The surface that the binder covers on the target, the DUF930 domain-containing protein from Nitratireductor indicus, is a mixed one. Helices supply a greasy strip edged with charged and polar side chains, neighboring strands add more charge, and loops contribute two aromatic residues. The binder is a 63-residue minibinder made of three helices. Every structure and every verdict on binding here comes from computation, not from an experiment, so whether any of these designs really binds is unknown.

Target sequence: MLRNIAAAIFGAMLLSTPAQAFNTGMKASLMKLDPVTRLEQRCDVAVMETIRHDQNRFNPDRVVAYTFEEPNVDGDEISSHGAAFRSKGHWYRLAFSCKTAPDHIEVLALEYKVGDEIPRDDWKRLNLWK
Starting binder sequence: PNLIYELSILLNLLVRAVMAGDPERIEQVIRDHGEDLIAKAAETGEISPEYVIEEMRHAIYGD

Co-folded model of the target and the binder:
Amino acid sequence: MLRNIAAAIFGAMLLSTPAQAFNTGMKASLMKLDPVTRLEQRCDVAVMETIRHDQNRFNPDRVVAYTFEEPNVDGDEISSHGAAFRSKGHWYRLAFSCKTAPDHIEVLALEYKVGDEIPRDDWKRLNLWK
Amino acid sequence: PNLIYELSILLNLLVRAVMAGDPERIEQVIRDHGEDLIAKAAETGEISPEYVIEEMRHAIYGD
């Protein structure tokens, strides 16, 4: 009885989905990377986007998944308890977990926690900069 | 803008190469990713090519 309505909704979503507006240049750049690196970098971008959306006091422009420890990678999932992000010239501790589809482009799940600001005196030994 | 995020990707690749002590890998990242991002910055104006170059310098030399 309602199959025609569901089909119409499905068709309209294919035409105007936000995933179709996804930056083709950034996707092309990610596709140059080996699959594990692609997972890490895609998830770093997703974390920056999500932090900015959730907490507009931040405008993240860098995420590093390995600042304090190497991230754990398992299939299509990555997690780090020792990441960092930069916002407005300051670095903050970051923990996150992120899962993608097998293409390591489509983000399926993401959680994060913002920690303390990282003191400027620690940046050089942590490979962070202003 | 999306070029800020592409810059984050590029700088992560550079820092990994620096940490590995691998000058050939640094040059490869510059050729394969850095030059493309500089060109995109010049073409779009979303970020300046000079800013991209300065950030790459910071990632390589740690200043």

In the starting model, helix 1 of the binder does most of the work. Its Ile9 sits against the target's Leu30, Gln41 and Val45, its Asn12 hydrogen-bonds with the target's Gln41 and Tyr66 and the backbone of Val63, and its Arg16 forms salt bridges with the target's Glu40 and Glu70. Helix 2 lies near the target's Lys32, and helix 3 near the target's Arg86 and Trp129. This design is the first incumbent; each trial changes the incumbent of the moment, which is replaced only when a variant outperforms it.

Trial 1 makes two swaps on helix 3, Y51R and E55P. How does the pair compare with the incumbent?

Result: it underperforms in silico by a wide margin, and the incumbent stays. Glu55 had a salt bridge with the target's Arg86, while Tyr51 only grazed Asp61 and Arg86. Neither new residue holds a steady contact, and the whole pose changes. Proline fits poorly inside a helix, which may be part of the trouble.

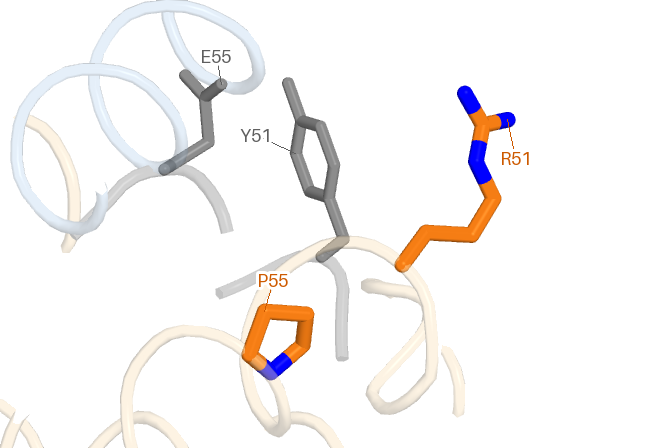
Close-up of Y51R and E55P, with the old binder laid onto the new pose, old side chains gray and new ones orange; no target residue is close enough to be drawn in blue. Each close-up shows one of several predicted models, with close polar atoms joined by dashes; the text follows the consensus of the predictions, so the two can differ.

Trial 2 turns to helix 1 with S8D and N12F. Does an acid at 8 with an aromatic ring at 12 help or hurt?

Result: the variant falls far below the incumbent in silico and is dropped. Phe12 packs against the target's Thr37, Glu40, Gln41 and Tyr66, but Asn12's hydrogen bonds are gone. Asp8 makes only glancing contact with Gln41 and Asp61, where Ser8 had packed on Arg62. The pose shifts too, and the binder's Tyr5 trades Val45 and Met48 for Gln20 and Asn23. A likely reason is that phenylalanine's side chain cannot hydrogen-bond in a polar spot.

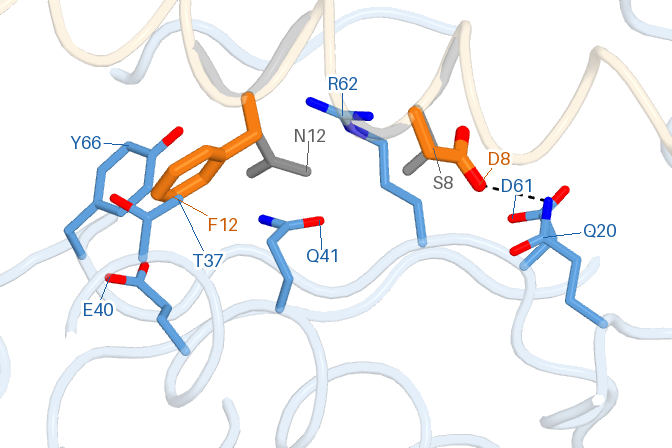
Close-up of S8D and N12F, with the old binder laid onto the new pose, near the target's Gln20, Thr37, Glu40, Gln41, Asp61, Arg62 and Tyr66.

Trial 3 combines I4H on helix 1 with E55D on helix 3. What happens when one acid replaces another at 55?

Result: the variant matches the incumbent in silico, so neither swap is carried forward. His4 merely brushes Asp61 and Arg62, whereas Ile4 packed on Asp61. Asp55 keeps the salt bridge with the target's Arg86, adds one with Arg62 and hydrogen-bonds to Trp129. Retaining the negative charge probably helps to hold the design level.

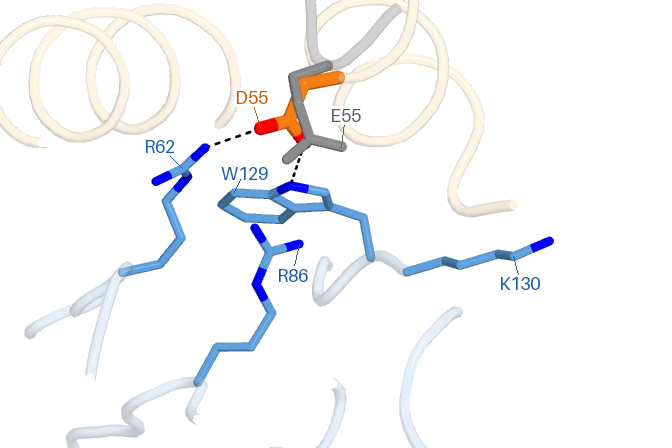
Close-up of E55D near the target's Arg62, Arg86, Trp129 and Lys130.

Trial 4 changes D32T on helix 2 and D63E in the loop at the chain's end. Can swaps at the margin of the interface matter?

Result: this variant outperforms the incumbent in silico and replaces it, so both swaps carry forward. Residue 32 only grazes the target's Lys32 before and after, and residue 63 has no steady contact either way. Elsewhere, Asn12 gains a hydrogen bond to the target's Asp44, while Met19 loses Asn127 and Lys40 loses its hydrogen bond to the backbone of Gly25. These contacts do not explain the gain.

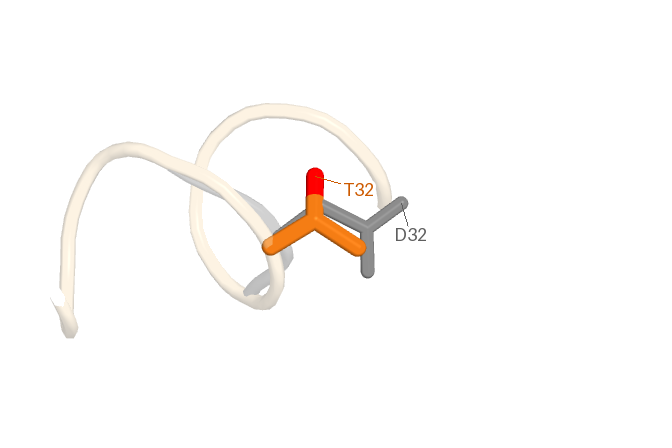
Close-up of D32T; no target residue is close enough to be drawn.

Trial 5 enlarges two side chains, L13F on helix 1 and A59V on helix 3. Is more bulk an advantage?

Result: no, the variant underperforms in silico, and the incumbent stands. Phe13 keeps the target's Leu33 and adds Thr37, and Val59 still packs on Trp129. The losses lie nearby: Ile4 leaves Asp61, and Tyr5 leaves Met48 and Glu49. Perhaps the extra bulk disturbs its neighbors, though the trial cannot say which swap is responsible.

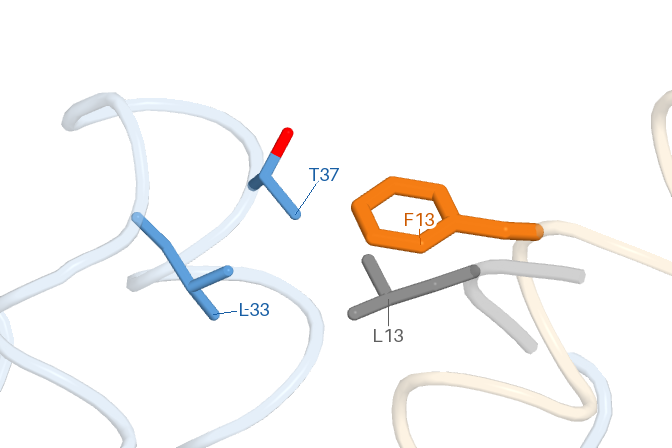
Close-up of L13F near the target's Leu33 and Thr37.

Trial 6 stays on helix 3 with Y51L and A59T. How much does this helix tolerate?

Result: the pair greatly underperforms the incumbent in silico and is set aside. Thr59 still packs on the target's Trp129, and Leu51 gives up only the faint touches that Tyr51 had. Over on helix 1, Ser8 loses its hydrogen bond to the backbone of Val63, and Asn12 loses its bond to Tyr66. The contacts at the swapped positions do not account for so large a drop.

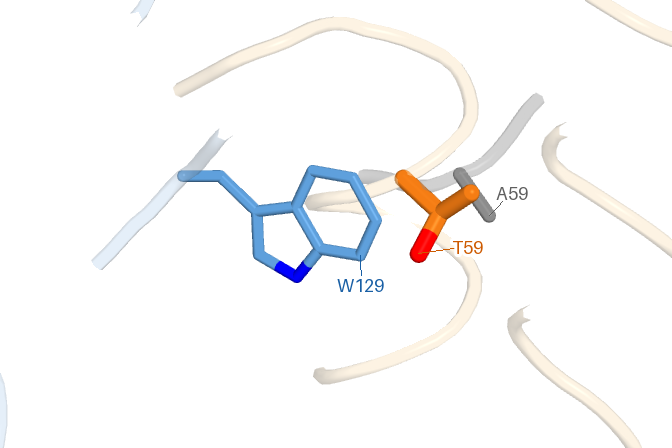
Close-up of A59T near the target's Trp129.

Trial 7 makes three swaps: E6I and L13F on helix 1, and H33E on helix 2. Where does the trio land?

Result: far below the incumbent in silico, which remains in place. Glu6 had packed on the target's Met26 and hydrogen-bonded to Ser29, Leu13 had packed on Leu33, and His33 on Lys32. The model of the variant is too uncertain for its new contacts to be read, so the failure cannot be assigned to any one swap.

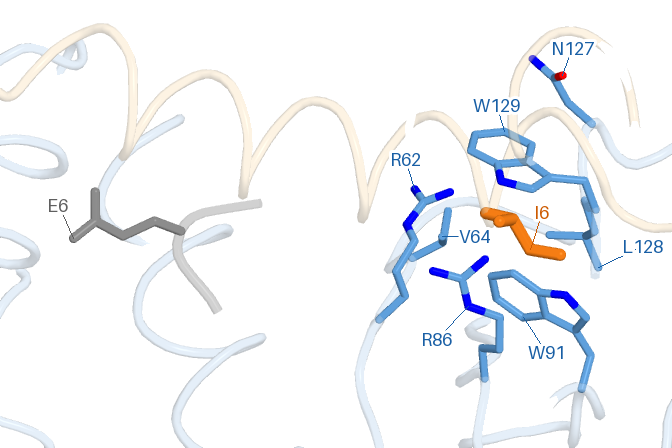
Close-up of E6I, with the variant laid onto the earlier design's pose, near the target's Arg62, Val64, Arg86, Trp91, Asn127, Leu128 and Trp129.

Trial 8 puts Y5F, E6T and R16F together on helix 1. Can less polar side chains serve here?

Result: in silico the variant underperforms heavily, and nothing is kept. Phe5 holds Tyr5's contacts with Val45, Met48 and Glu49 and adds Met26. Thr6 just skims Met26. Phe16 still packs on the target's Tyr66 but has lost the salt bridges with Glu40 and Glu70. The missing positive charge at 16 is a plausible cause, though not an isolated one.

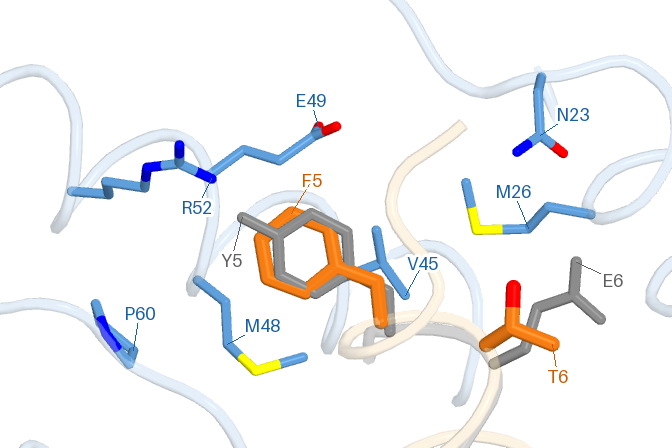
Close-up of Y5F and E6T near the target's Asn23, Met26, Val45, Met48, Glu49, Arg52 and Pro60.

Trial 9 tests E6D and L13M on helix 1 with Y51D on helix 3. Is a shorter acid at 6 an even trade?

Result: the trio trails the incumbent by a large margin in silico and goes no further. Asp6 loses the hydrogen bond to the target's Ser29 and has only a light touch on Met26. Met13 keeps Leu33, and Asp51 contacts nothing steadily. Aspartate is shorter than glutamate, so lack of reach may contribute.

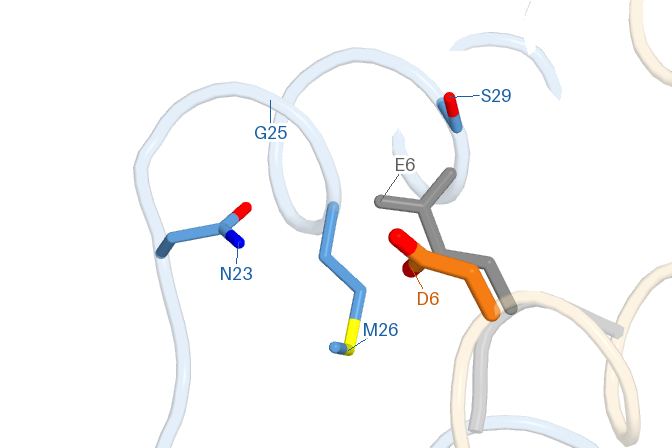
Close-up of E6D near the target's Asn23, Gly25, Met26 and Ser29.

Trial 10 exchanges hydrophobic side chains along helix 1: Y5M, L13I and M19W. Does the reshuffle pay?

Result: it underperforms in silico, and the incumbent holds. Yet Met5 keeps Tyr5's contacts and adds Met26, Ile13 stays on Leu33, and Trp19 holds Tyr66 while adding Asn127. The one listed loss is Leu11's packing on Trp129. The contacts give no clear reason for the decline.

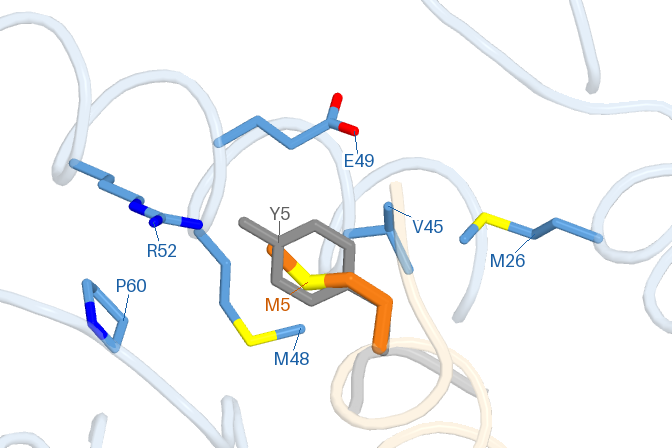
Close-up of Y5M near the target's Met26, Val45, Met48, Glu49, Arg52 and Pro60.

Trial 11 pairs I4L and V15A on helix 1 with D36S on helix 2. What do these modest swaps cost or earn?

Result: the variant underperforms the incumbent in silico and is not adopted. Ala15 only grazes the target's Tyr66 and loses Trp129, both of which Val15 had packed on. Leu4 barely meets Asp61, and Ser36 cannot replace Asp36's salt bridge with Lys32. Alanine is probably too small to fill valine's place, but the other swaps may share the blame.

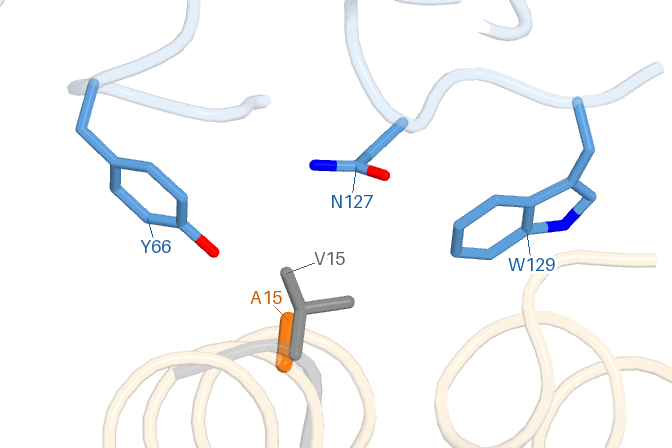
Close-up of V15A near the target's Tyr66, Asn127 and Trp129.

Trial 12 places two aromatic residues on helix 1, I4Y and R16F. Do the rings find a home?

Result: the pair does far worse than the incumbent in silico and is rejected. Ile4 had packed on the target's Asp61, and Arg16 had bridged Glu40 and Glu70. No dependable pose emerges, so new contacts cannot be described. Losing arginine's charge beside two acids is again a reasonable suspect.

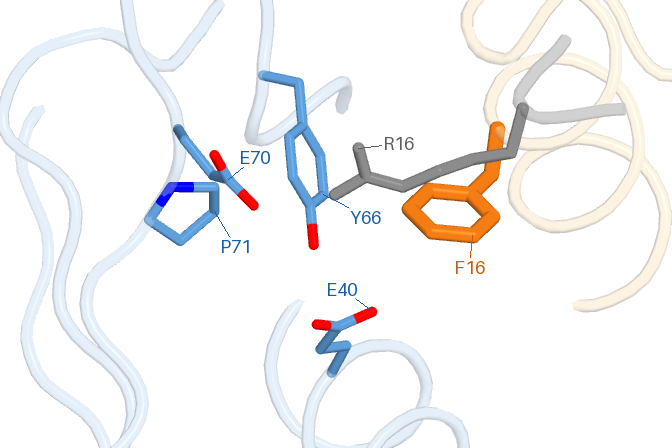
Close-up of R16F near the target's Glu40, Tyr66, Glu70 and Pro71.

Trial 13 joins R16M on helix 1, K40N on helix 2 and A59V on helix 3. Can a long but uncharged side chain stand in at 16?

Result: the variant underperforms by a large margin in silico, leaving the incumbent unchanged. Met16 merely brushes the target's Thr37 and Gln41, with both salt bridges and the packing on Tyr66 gone. Asn40 loses Lys40's faint touches on Gly25 and Ser29, while Val59 keeps Trp129. Methionine has the length but not the charge, which probably matters here.

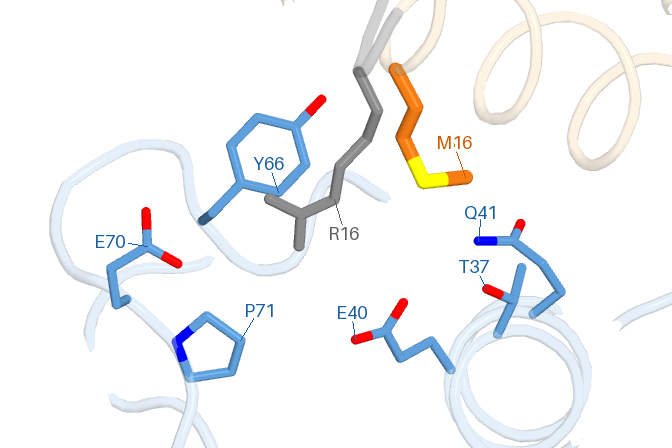
Close-up of R16M near the target's Thr37, Glu40, Gln41, Tyr66, Glu70 and Pro71.

Trial 14 tries N12K and V15L, both on helix 1. Will longer side chains do at these two places?

Result: they drop the design far below the incumbent in silico, and neither is retained. In the incumbent, Asn12 hydrogen-bonds with the target's Gln41, Asp44, Arg62 and Tyr66 and with the backbone of Val63, and Val15 packs on Tyr66 and Trp129. The variant's pose is not trustworthy enough to show what replaces them. Lysine probably cannot reproduce the bonding of asparagine's compact amide.

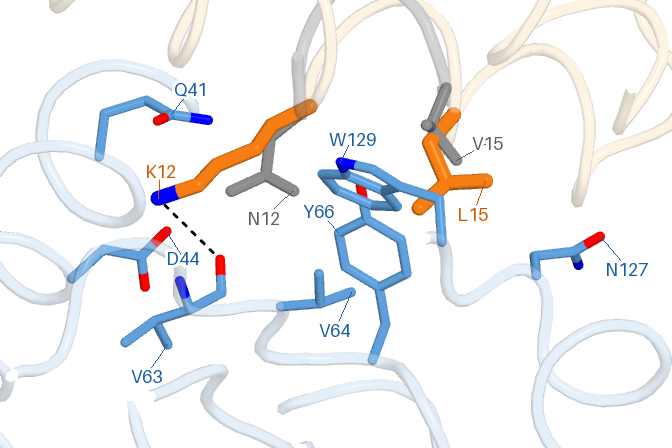
Close-up of N12K and V15L near the target's Gln41, Asp44, Val63, Val64, Tyr66, Asn127 and Trp129.

Trial 15 brings in E6D and R16Y on helix 1 and E55I on helix 3. What becomes of the charged positions?

Result: the trio is much weaker than the incumbent in silico and is discarded. Arg16 had paired with the target's Glu40 and Glu70, and Glu55 with Arg86, along with a hydrogen bond to Trp129. The new pose is unreliable, so its contacts stay unknown. Tyrosine and isoleucine cannot supply the charges for those salt bridges, a likely handicap.

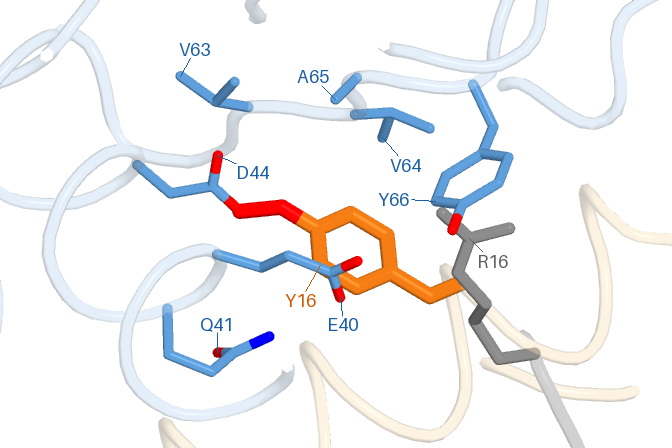
Close-up of R16Y near the target's Glu40, Gln41, Asp44, Val63, Val64, Ala65 and Tyr66.

Trial 16 uses S8N and N12E on helix 1. Does a charge at 12 work with an amide at 8?

Result: the combination underperforms badly in silico, so the incumbent survives. Asn8 keeps Ser8's contacts with the target's Met48, Arg62 and the backbone of Val63, and adds hydrogen bonds to Arg62. Glu12 gains a salt bridge with Arg62 and keeps a bond to Tyr66, but loses those to Gln41, Asp44 and the Val63 backbone. One new salt bridge may not repay that loss.

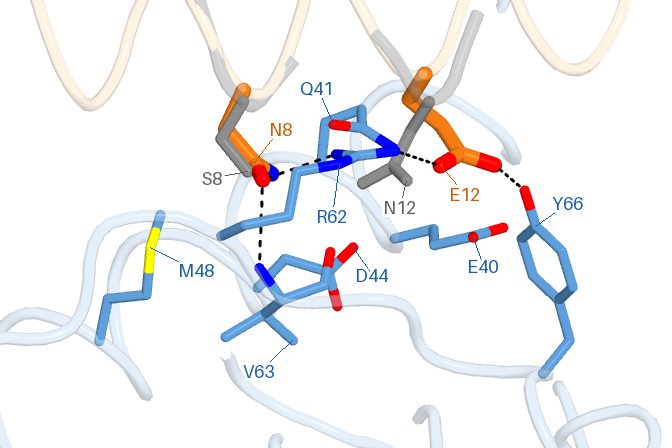
Close-up of S8N and N12E near the target's Glu40, Gln41, Asp44, Met48, Arg62, Val63 and Tyr66.

Trial 17 sets I9Y on helix 1 beside D36Q on helix 2. Is there room for a ring at 9?

Result: the variant lands far behind the incumbent in silico and is abandoned. Tyr9 packs on the target's Leu33 but gives up Leu30, Gln41 and Val45. Gln36 loses the salt bridge with Lys32, and Glu6 lets go of Met26 and Ser29. Tyrosine is probably too bulky for isoleucine's place.

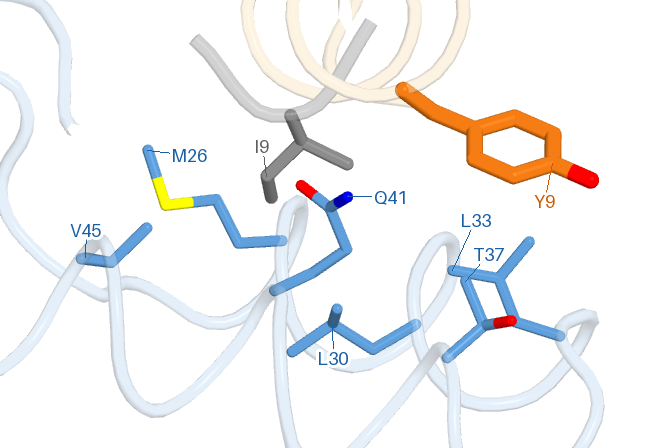
Close-up of I9Y near the target's Met26, Leu30, Leu33, Thr37, Gln41 and Val45.

Trial 18 changes three positions on helix 1: I4V, E6R and S8N. How does the new trio fare?

Result: it outperforms the incumbent in silico and takes its place, with all three swaps carried forward. Val4 still packs on the target's Asp61. Arg6 packs on Gly25 and Met26 without Glu6's hydrogen bond to Ser29. Asn8 keeps Ser8's contacts and adds a hydrogen bond to Arg62. Packing on Trp129 by Leu11, Val15 and Ala59 is lost. Asparagine's greater hydrogen-bonding capacity may help, but no trial separates the three swaps.

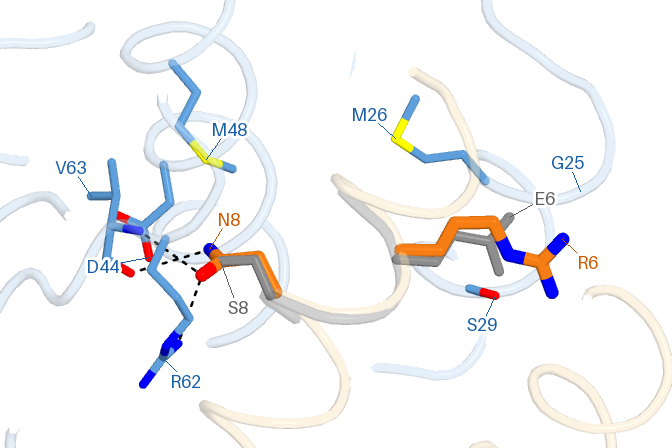
Close-up of E6R and S8N near the target's Gly25, Met26, Ser29, Asp44, Met48, Arg62 and Val63.

That last incumbent is the overall best. It carries I4V, E6R, S8N, D32T and D63E, and in silico it outperforms the starting design by a wide margin.

Final binder sequence: PNLVYRLNILLNLLVRAVMAGDPERIEQVIRTHGEDLIAKAAETGEISPEYVIEEMRHAIYGE

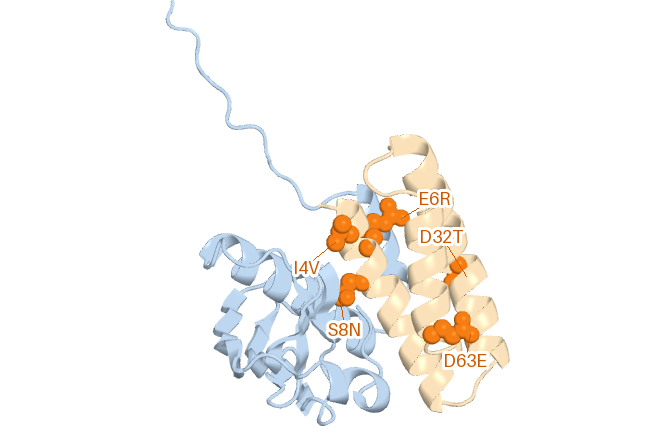
The whole final complex, with the target pale blue, the binder pale orange and the side chains that differ from the start shown as orange spheres.

What the predictions favor is a helix 1 that mixes fitted hydrophobic residues with well-placed polar ones. Position 12 wants asparagine, whose amide meets several target groups at once; phenylalanine, lysine and glutamate all appear in variants that fall far behind. Position 16 wants arginine's positive charge between the target's Glu40 and Glu70, as every variant with phenylalanine, methionine or tyrosine there drops sharply. Position 9 suits isoleucine against Leu30 and Val45, and the one ring tried there does badly. At 13, leucine is the safe choice, since none of its replacements appears in a winning variant. Position 8 favors a small polar residue, with asparagine in the best design, and position 6 seems to favor reach, with arginine there too. On helix 3, position 55 wants an acid facing Arg86: aspartate holds level, while proline and isoleucine sit in failed variants. Most of these swaps are tried in company, so the lessons are leanings, not proofs. The things to avoid are uncharged side chains at 16, loss of the hydrogen bonds at 12, and added bulk at 9.